# Fitting a nanobody to polar loops and an exposed strand

The DUF2513 domain-containing protein from Bacillota poses a problem of mixed chemistry. One part of the binding site is rich in serine, threonine and asparagine, whose hydrogen bonds to water need replacing when they are buried. Another presents a strand edge among acidic, aromatic and aliphatic side chains. A nanobody has to accommodate both at once.

Target sequence: MKRDFDLIRNILLQIEASTSTNLTIGNFIELAPENILAYHIHLIYEAGFIEAYDITCIGNNYPMYQIQWLTNAGHDYLDAVRNDNIWKDTKDNLLKIGGSASLEVIKTIASNIALKIIGL

Starting nanobody: EVQLVESGGGVVQPGGSLRLSCAASGFTNEISDVYWYRQAAGIERELIASINSDGTTNYVDSVKGRFTISRDNSENTMYLQMNSLRAEDTGLYYCTAFEPLGETSKTLYYEQYWGQGTLVTVSS

Co-folded model of the target and the binder:
């Protein structure tokens, strides 16, 4: 299963927009099928972008989470990629190197684009 | 003994309505989240609607605007109101509910219970 960086960004945006500290996979079912969501939420947790409780039950095929909030690392990543124009340009630059990279490289690309916009 | 019992399925024409019920009994603690799944023949079951313990609801695009999930905590009963039914809504509908059992600093312990399902057939 390939990482969907648009989905990662959309999940992070929805967490930031929520006032609840009790988000579960059900809160994101508009964004993707359950197995795709579970995989990407786990990747977001593994990356250290969220504080969450493990709520995995017997019979679950993926780790399951109750999400509290974004960490500082999650906020920093989202701030780098949230702007639609920056994100479009970030994805265009990703295509030059094969269409995928680490989240750290993606954040760096997006941050460099943002610095150019402000003349730095 | 914890039980979830779905009811309200049946045969309807396209454009018709059904109200599914999921009656819960035997829970020690308050039910947390409730989900409705549907499963068409030969396909993996699909999570289609959710309601959190705080009453927040979510739907997949294929049912949004047509289906409404709700819960009556005083009766321990959950509902799925299905309007404007289409042939692709045909399938077996399951409710599932989560019972919180305890916690540590990093883990919330839940038990997940499933009903046996109720059949919905949409045909002309």
């Amino acid at each position: 299963m390939k990482r969907d960086f648009d989905l990662i960004r959309n999940i992070l945006l929805q967490i930031e927009a929520s006032t609840s500290t009790n988000l579960t996979i059900g809160n994101f079912i508009e964004l993707a099928p359950e197995n795709i969501l579970a995989y990407h939420i786990h990747l977001i947790y593994e990356a250290g972008f969220i504080e969450a409780y493990d709520i995995t039950c017997i019979g679950n095929n993926y780790p399951m989470y109750q999400i509290q909030w974004l960490t500082n690392a999650g906020h920093d990543y989202l701030d780098a990629v949230r702007n639609d124009n920056i994100w479009k340009d970030t994805k265009d630059n990703l295509l030059k190197i094969g269409g995928s990279a680490s989240l750290e490289v993606i954040k760096t690309i997006a941050s460099n684009i943002a610095l150019k916009i402000i003349g730095l | 003994e914890v039980q979830l019992v779905e009811s309200g399925g049946g045969v309807v024409q396209p454009g018709g309505s059904l109200r599914l019920s999921c009656a819960a009994s035997g829970f020690t603690n308050e039910i947390s989240d409730v989900y409705w799944y549907r499963q068409a023949a030969g396909i993996e079951r699909e999570l289609i609607a959710s309601i959190n313990s705080d009453g927040t609801t979510n739907y997949v695009d294929s049912v949004k605007g047509r289906f409404t999930i709700s819960r009556d905590n005083s009766e321990n009963t959950m509902y799925l109101q299905m309007n404007s039914l289409r042939a692709e809504d045909t399938g077996l509908y399951y409710c599932t509910a989560f019972e919180p059992l305890g916690e540590t600093s990093k883990t919330l312990y839940y038990e997940q219970y499933w009903g046996q399902g109720t059949l919905v057939t949409v045909s002309s």

All structures and outcomes here come from comparing computed models, not from measurement. Numbering runs sequentially along each chain, without an antibody scheme.

Initially, the nanobody's CDR1, CDR2 and neighboring framework cover the target from T24 to E34, while CDR3 pairs with the backbone of target D54. Each step mutates the working design, the best nanobody so far, and is judged against it.

## 1. K106->R

With K106->R in CDR3, predicted binding is essentially unchanged. Arginine reproduces lysine's salt bridge to target E51 and its backbone hydrogen bond with target D54, so either cation seems to serve. The starting nanobody remains the working design.

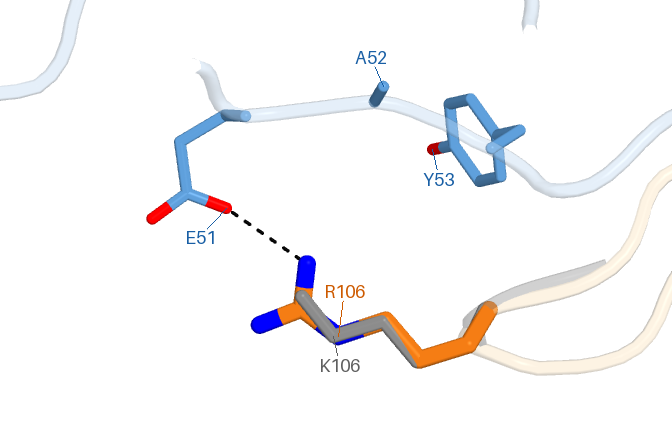
K106->R beside target E51, A52 and Y53, with the old side chain gray, the new one orange and target residues blue. Dashes in these pictures mark polar contacts in a single prediction; some don't hold up in repeat predictions, and the text doesn't count them.

## 2. K106->R and Y109->H

Combining K106->R with Y109->H is predicted to boost binding, and both mutations are kept. R106 holds the backbone bond to target D54 but here lacks the salt bridge, while neither residue at position 109 touches the target steadily. Since arginine alone is neutral, histidine presumably contributes, by itself or in combination, though the contacts do not show how.

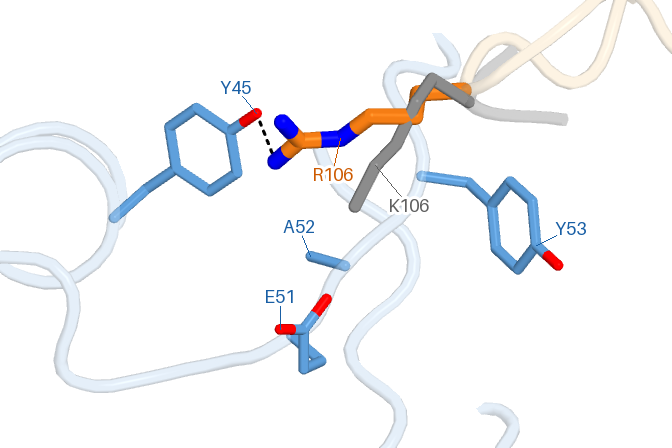
K106->R with target Y45, E51, A52 and Y53.

## 3. Y59->P

Y59->P in CDR2 is predicted to destabilize the complex severely and is discarded. The tyrosine only grazes target I29 and E30, yet the mutant cannot be placed reliably on the target. Proline lacks an amide hydrogen and restricts the backbone, so it may distort the segment carrying binder N58 and V60.

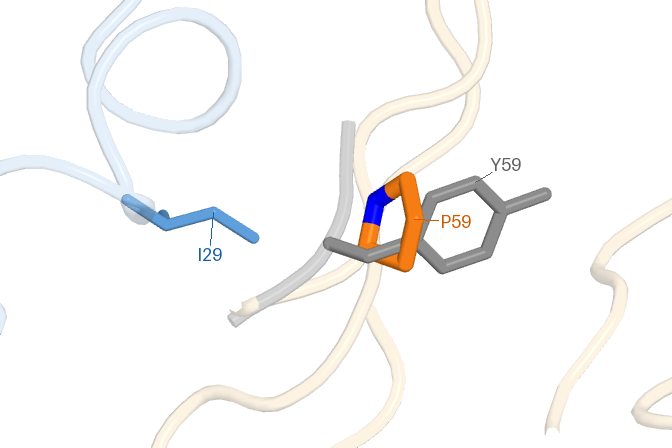
Y59->P near target I29.

## 4. E103->D and Y110->G

Predicted binding is reduced by E103->D with Y110->G, and neither is retained. Either acid at position 103 merely brushes target Y53. Glycine, however, gives up Y110's packing against target I55 and its hydrogen bond to target Q66, and binder Y35, T107 and L108 also lose packing contacts. Removal of the ring is the likelier cause, although it is not tested alone.

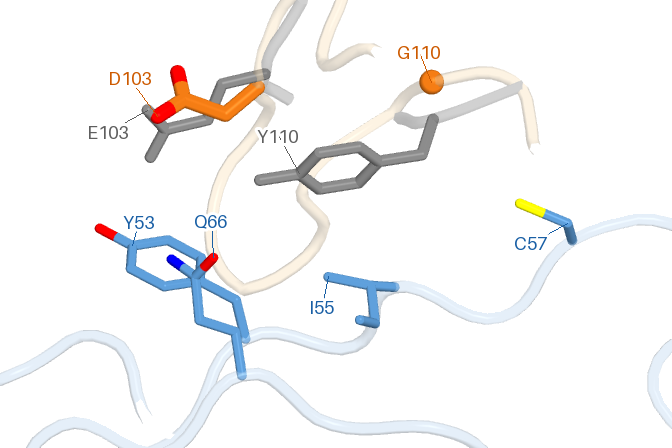
Y110->G and E103->D with target Y53, I55, C57 and Q66.

## 5. R106->N and L108->F

Together, R106->N and L108->F are predicted to diminish binding sharply, so the working design stands. Both positions lose their backbone hydrogen bonds with target D54. Phenylalanine still lies against target Y53 and Q66 but misses I55. The new side chains may shift CDR3 out of register with the strand, though their effects cannot be separated.

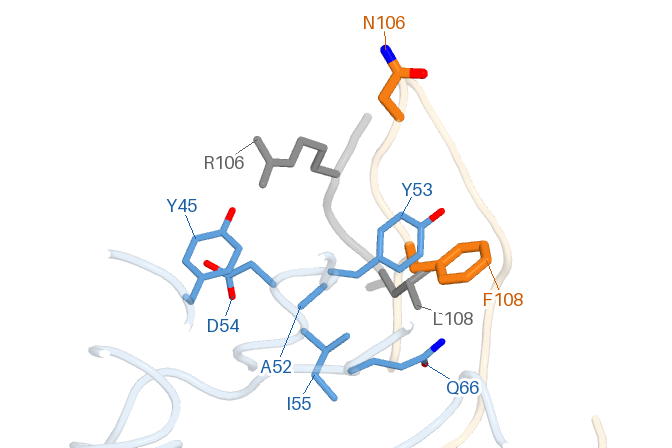
L108->F and R106->N among target Y53, D54, I55 and Q66.

## 6. T56->I

T56->I in CDR2 is predicted to stabilize the complex and joins the working design. Threonine hardly reaches target N27, whereas isoleucine rests against target S20. Binder N52 gains hydrogen bonds to target S20 and the N22 backbone, and binder Y35 bonds to the target G26 backbone.

The larger nonpolar side chain apparently seats CDR2 where its polar neighbors can bond better. This seems to outweigh some lost packing elsewhere and the loss of a salt bridge between binder K64 and target E30.

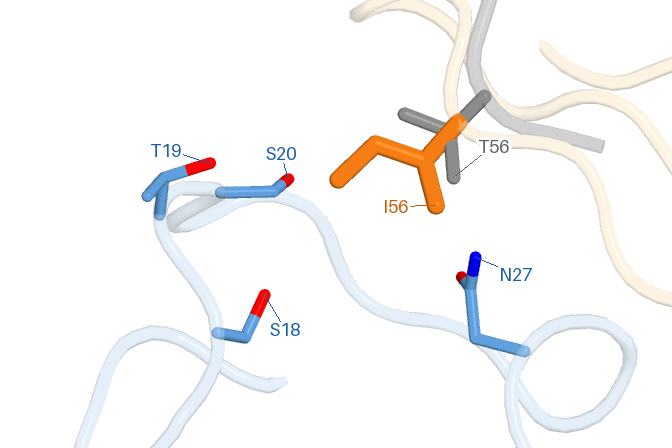
T56->I beside target S18, T19, S20 and N27.

## 7. N52->Q and E103->K

The pair N52->Q and E103->K is predicted to diminish binding and is set aside. Glutamine trades N52's hydrogen bonds with target S20, N22 and N27 for a bond to T24, and binder D54 loses its bonds to target S20 and N22. At position 103, glutamate by now packs against and hydrogen-bonds to target Y53, and lysine does likewise. Suspicion therefore falls on glutamine's extra methylene, which may carry the amide past its partners.

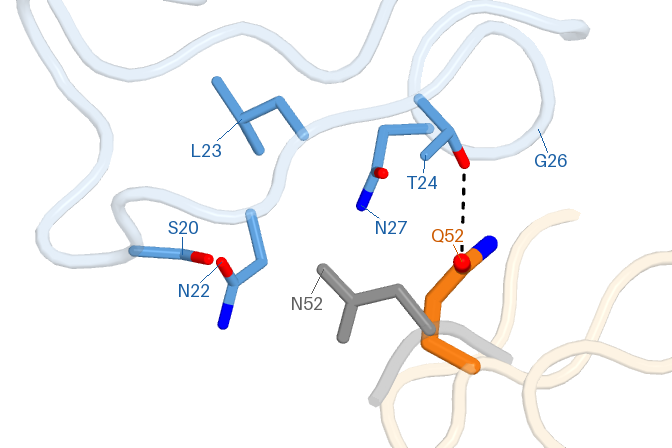
N52->Q among target S20, N22, T24 and N27.

## 8. Y35->F and N58->F

Predicted binding is greatly reduced when Y35->F accompanies N58->F, and both are dropped. In the working design, Y35 hydrogen-bonds to target T24 and the G26 backbone, and binder N58 to target N27 and E30. The mutant yields no dependable model of the complex. Phenylalanine's side chain cannot make such bonds, a plausible liability at either position.

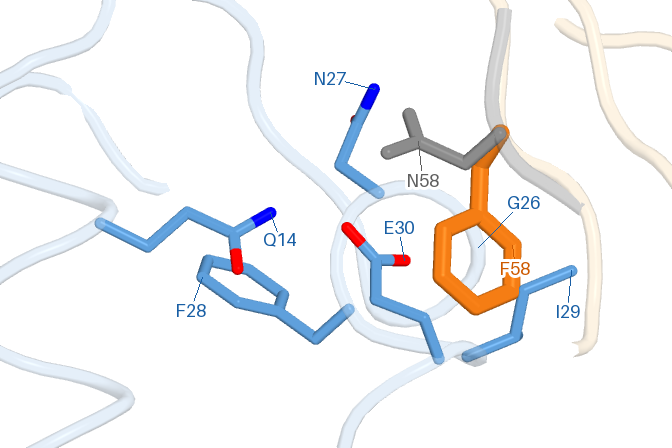
N58->F, superimposed on the earlier design's pose, near target G26, N27, I29 and E30.

## 9. I56->N

I56->N is predicted to destabilize the complex strongly, so isoleucine stays. Asparagine only skims target S20 and N27, and the hydrogen bonds gained in step 6 disappear. Binder K64 recovers its salt bridge to target E30 without rescuing the design. With threonine and asparagine both inferior, nonpolar bulk appears to suit this position.

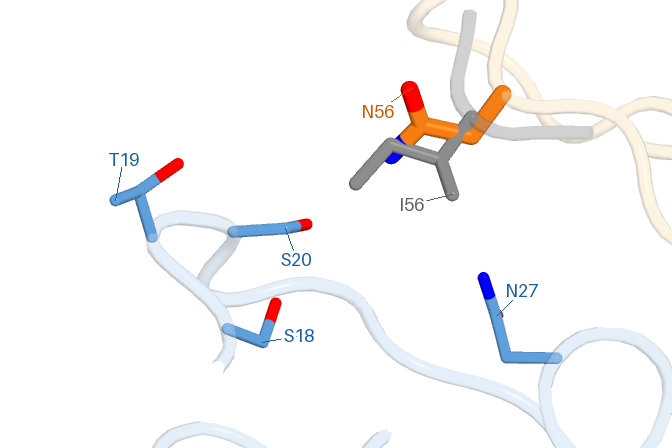
I56->N beside target S18, T19, S20 and N27.

## 10. T28->I and E103->K

With T28->I and E103->K, predicted binding is improved, and both are carried forward. Position 28 in CDR1 has no lasting target contact before or after. K103 keeps glutamate's packing and hydrogen bonding with target Y53, while binder Y35 loses its bond to the target G26 backbone. These contacts leave the gain unexplained. A positive charge might suit the site's acidic residues, but neither mutation can be credited alone.

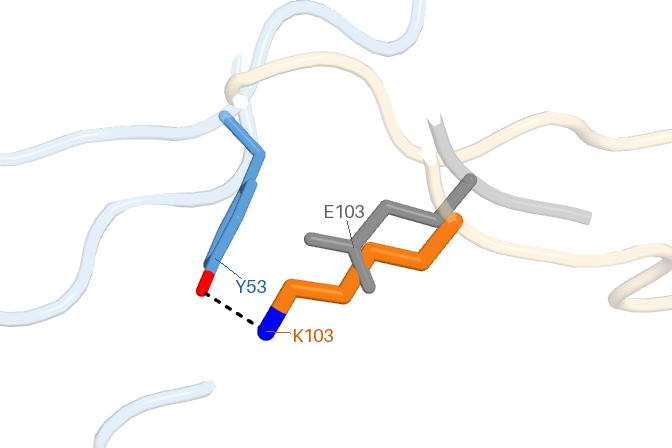
E103->K next to target Y53.

## 11. N52->T and S53->G

Introducing N52->T and S53->G is predicted to destabilize the complex, and the working design is unaltered. Threonine loses N52's hydrogen bonds and makes only glancing contact with target T24 and N27, while glycine gives up serine's faint touch on target N22. Binder D54 and I56 also stop packing against target S20. Threonine may be too short to span the loop, and glycine may loosen CDR2.

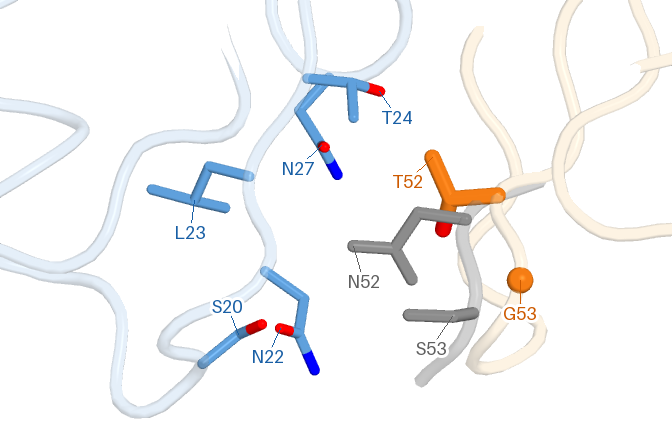
N52->T and S53->G with target S20, N22, T24 and N27.

## 12. Y35->H and N52->M

Y35->H with N52->M reduces predicted binding and is not adopted. Histidine loses tyrosine's hydrogen bond to target T24 and scarcely meets I25 and G26. Methionine lies against target G26 and N27 without replacing asparagine's hydrogen bonds, and binder D54 again loses its bonds to target S20 and N22. Shorter reach at position 35 and lost polarity at 52 could both contribute.

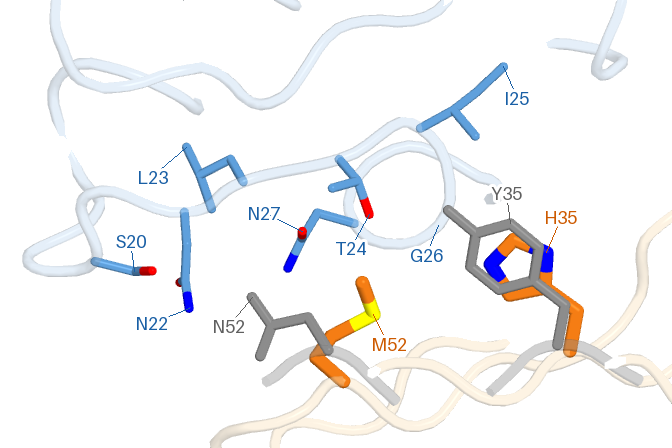
N52->M and Y35->H with target S20, N22, T24, I25, G26 and N27.

## 13. D33->E and T107->L

D33->E and T107->L are predicted to diminish binding markedly, and neither is kept. Glutamate preserves the charge but replaces aspartate's hydrogen bond to target T24 with simple packing. Leucine gains packing against target D54, yet binder N52 disengages from target N27, and binder I56 from target S20. Either larger side chain might push the nanobody off its seat.

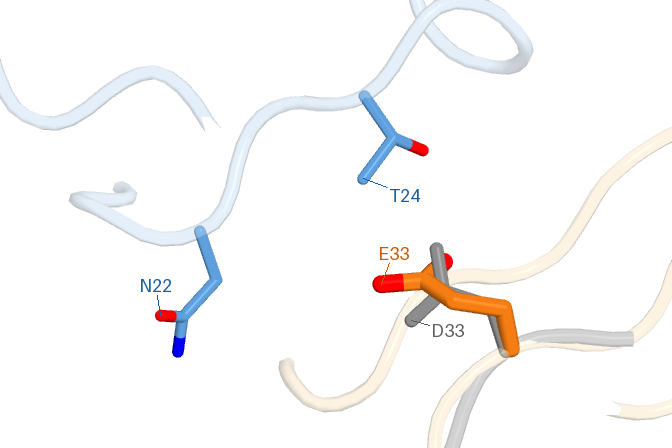
D33->E near target N22 and T24.

## 14. N52->H and Y59->K

Predicted binding is much reduced by N52->H with Y59->K, so the pair is rejected. Histidine keeps the hydrogen bond to the target N22 backbone but loses those to S20 and N27, and binder D54 loses its own bonds to that loop. Lysine, like tyrosine, stays at the fringe of target I29 and E30. The imidazole may fit poorly where an amide sat, and losing Y59 could also disturb the nanobody's own packing.

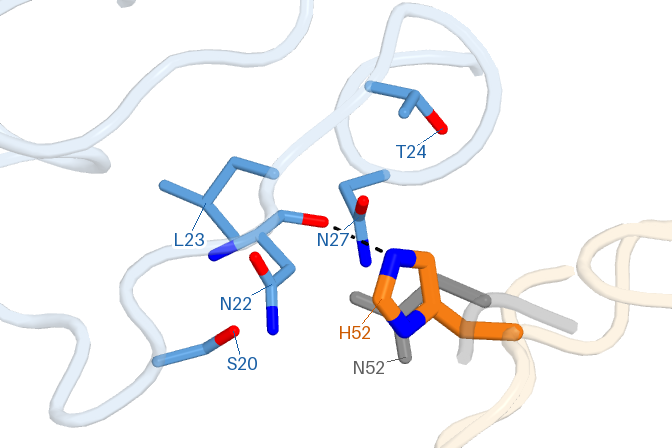
N52->H among target S20, N22, T24 and N27.

## 15. F98->W and T107->N

The combination of F98->W and T107->N is predicted to destabilize the complex greatly and is discarded. Beforehand, F98 sits against target C57, and binder T107 lightly touches target Y53 and D54. No trustworthy arrangement emerges for the mutant, so crowding by the larger indole is only a conjecture.

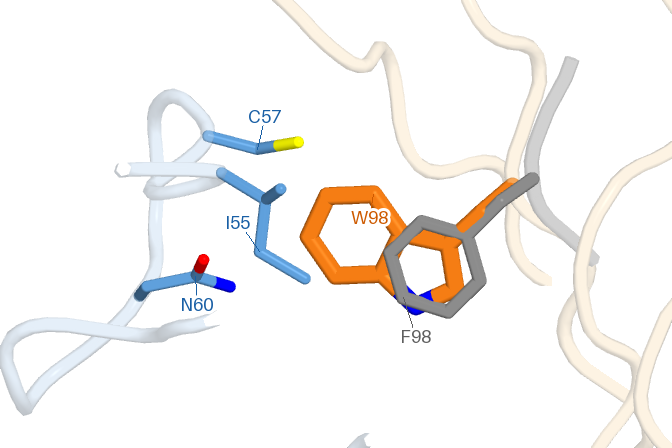
F98->W, superimposed on the earlier design's pose, near target I55, C57 and N60.

## The resulting design and what the target favors

The best design is that of step 10, carrying T28->I, T56->I, E103->K, K106->R and Y109->H. Its predicted binding is greatly improved over the start, and its interface is modelled with confidence.

Final nanobody: EVQLVESGGGVVQPGGSLRLSCAASGFINEISDVYWYRQAAGIERELIASINSDGITNYVDSVKGRFTISRDNSENTMYLQMNSLRAEDTGLYYCTAFEPLGKTSRTLHYEQYWGQGTLVTVSS

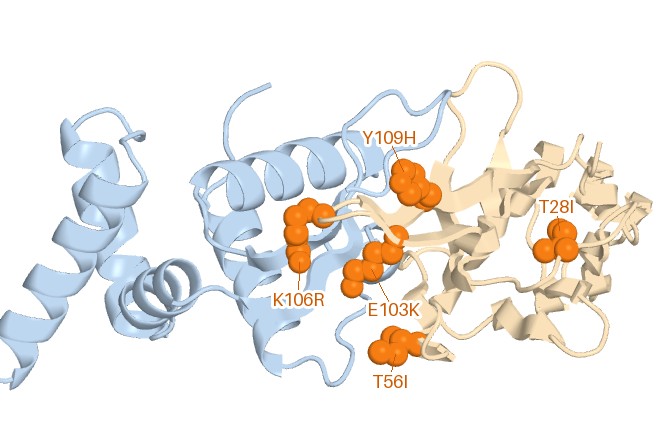
The final complex, with the target pale blue, the binder pale orange and side chains that differ from the start as orange spheres.

Against the target's polar stretch from S20 to N27, the predictions favor hydrogen-bonding side chains of matched length: binder D33, Y35, N52, D54 and N58, with nonpolar I56 alongside. Every variant replacing N52 fares worse, although each carries another mutation. Framework Y37, L47 and V60, never varied here, cover target I29 and E34.

Along the strand, the models favor backbone pairing with target D54 through a cationic residue at binder position 106 and leucine at 108. In the final model, R106 also forms a salt bridge with target E51. The binder's aromatic F98 and Y110 cover target C57 and I55, respectively.

The predictions argue against proline at binder position 59 and a small polar residue at 56. Less directly, the paired mutations caution against removing the ring at 110, stripping polar groups from 35 and 58, or enlarging 33, 98 and 108. Even conservative substitutions appear risky where they displace a hydrogen bond.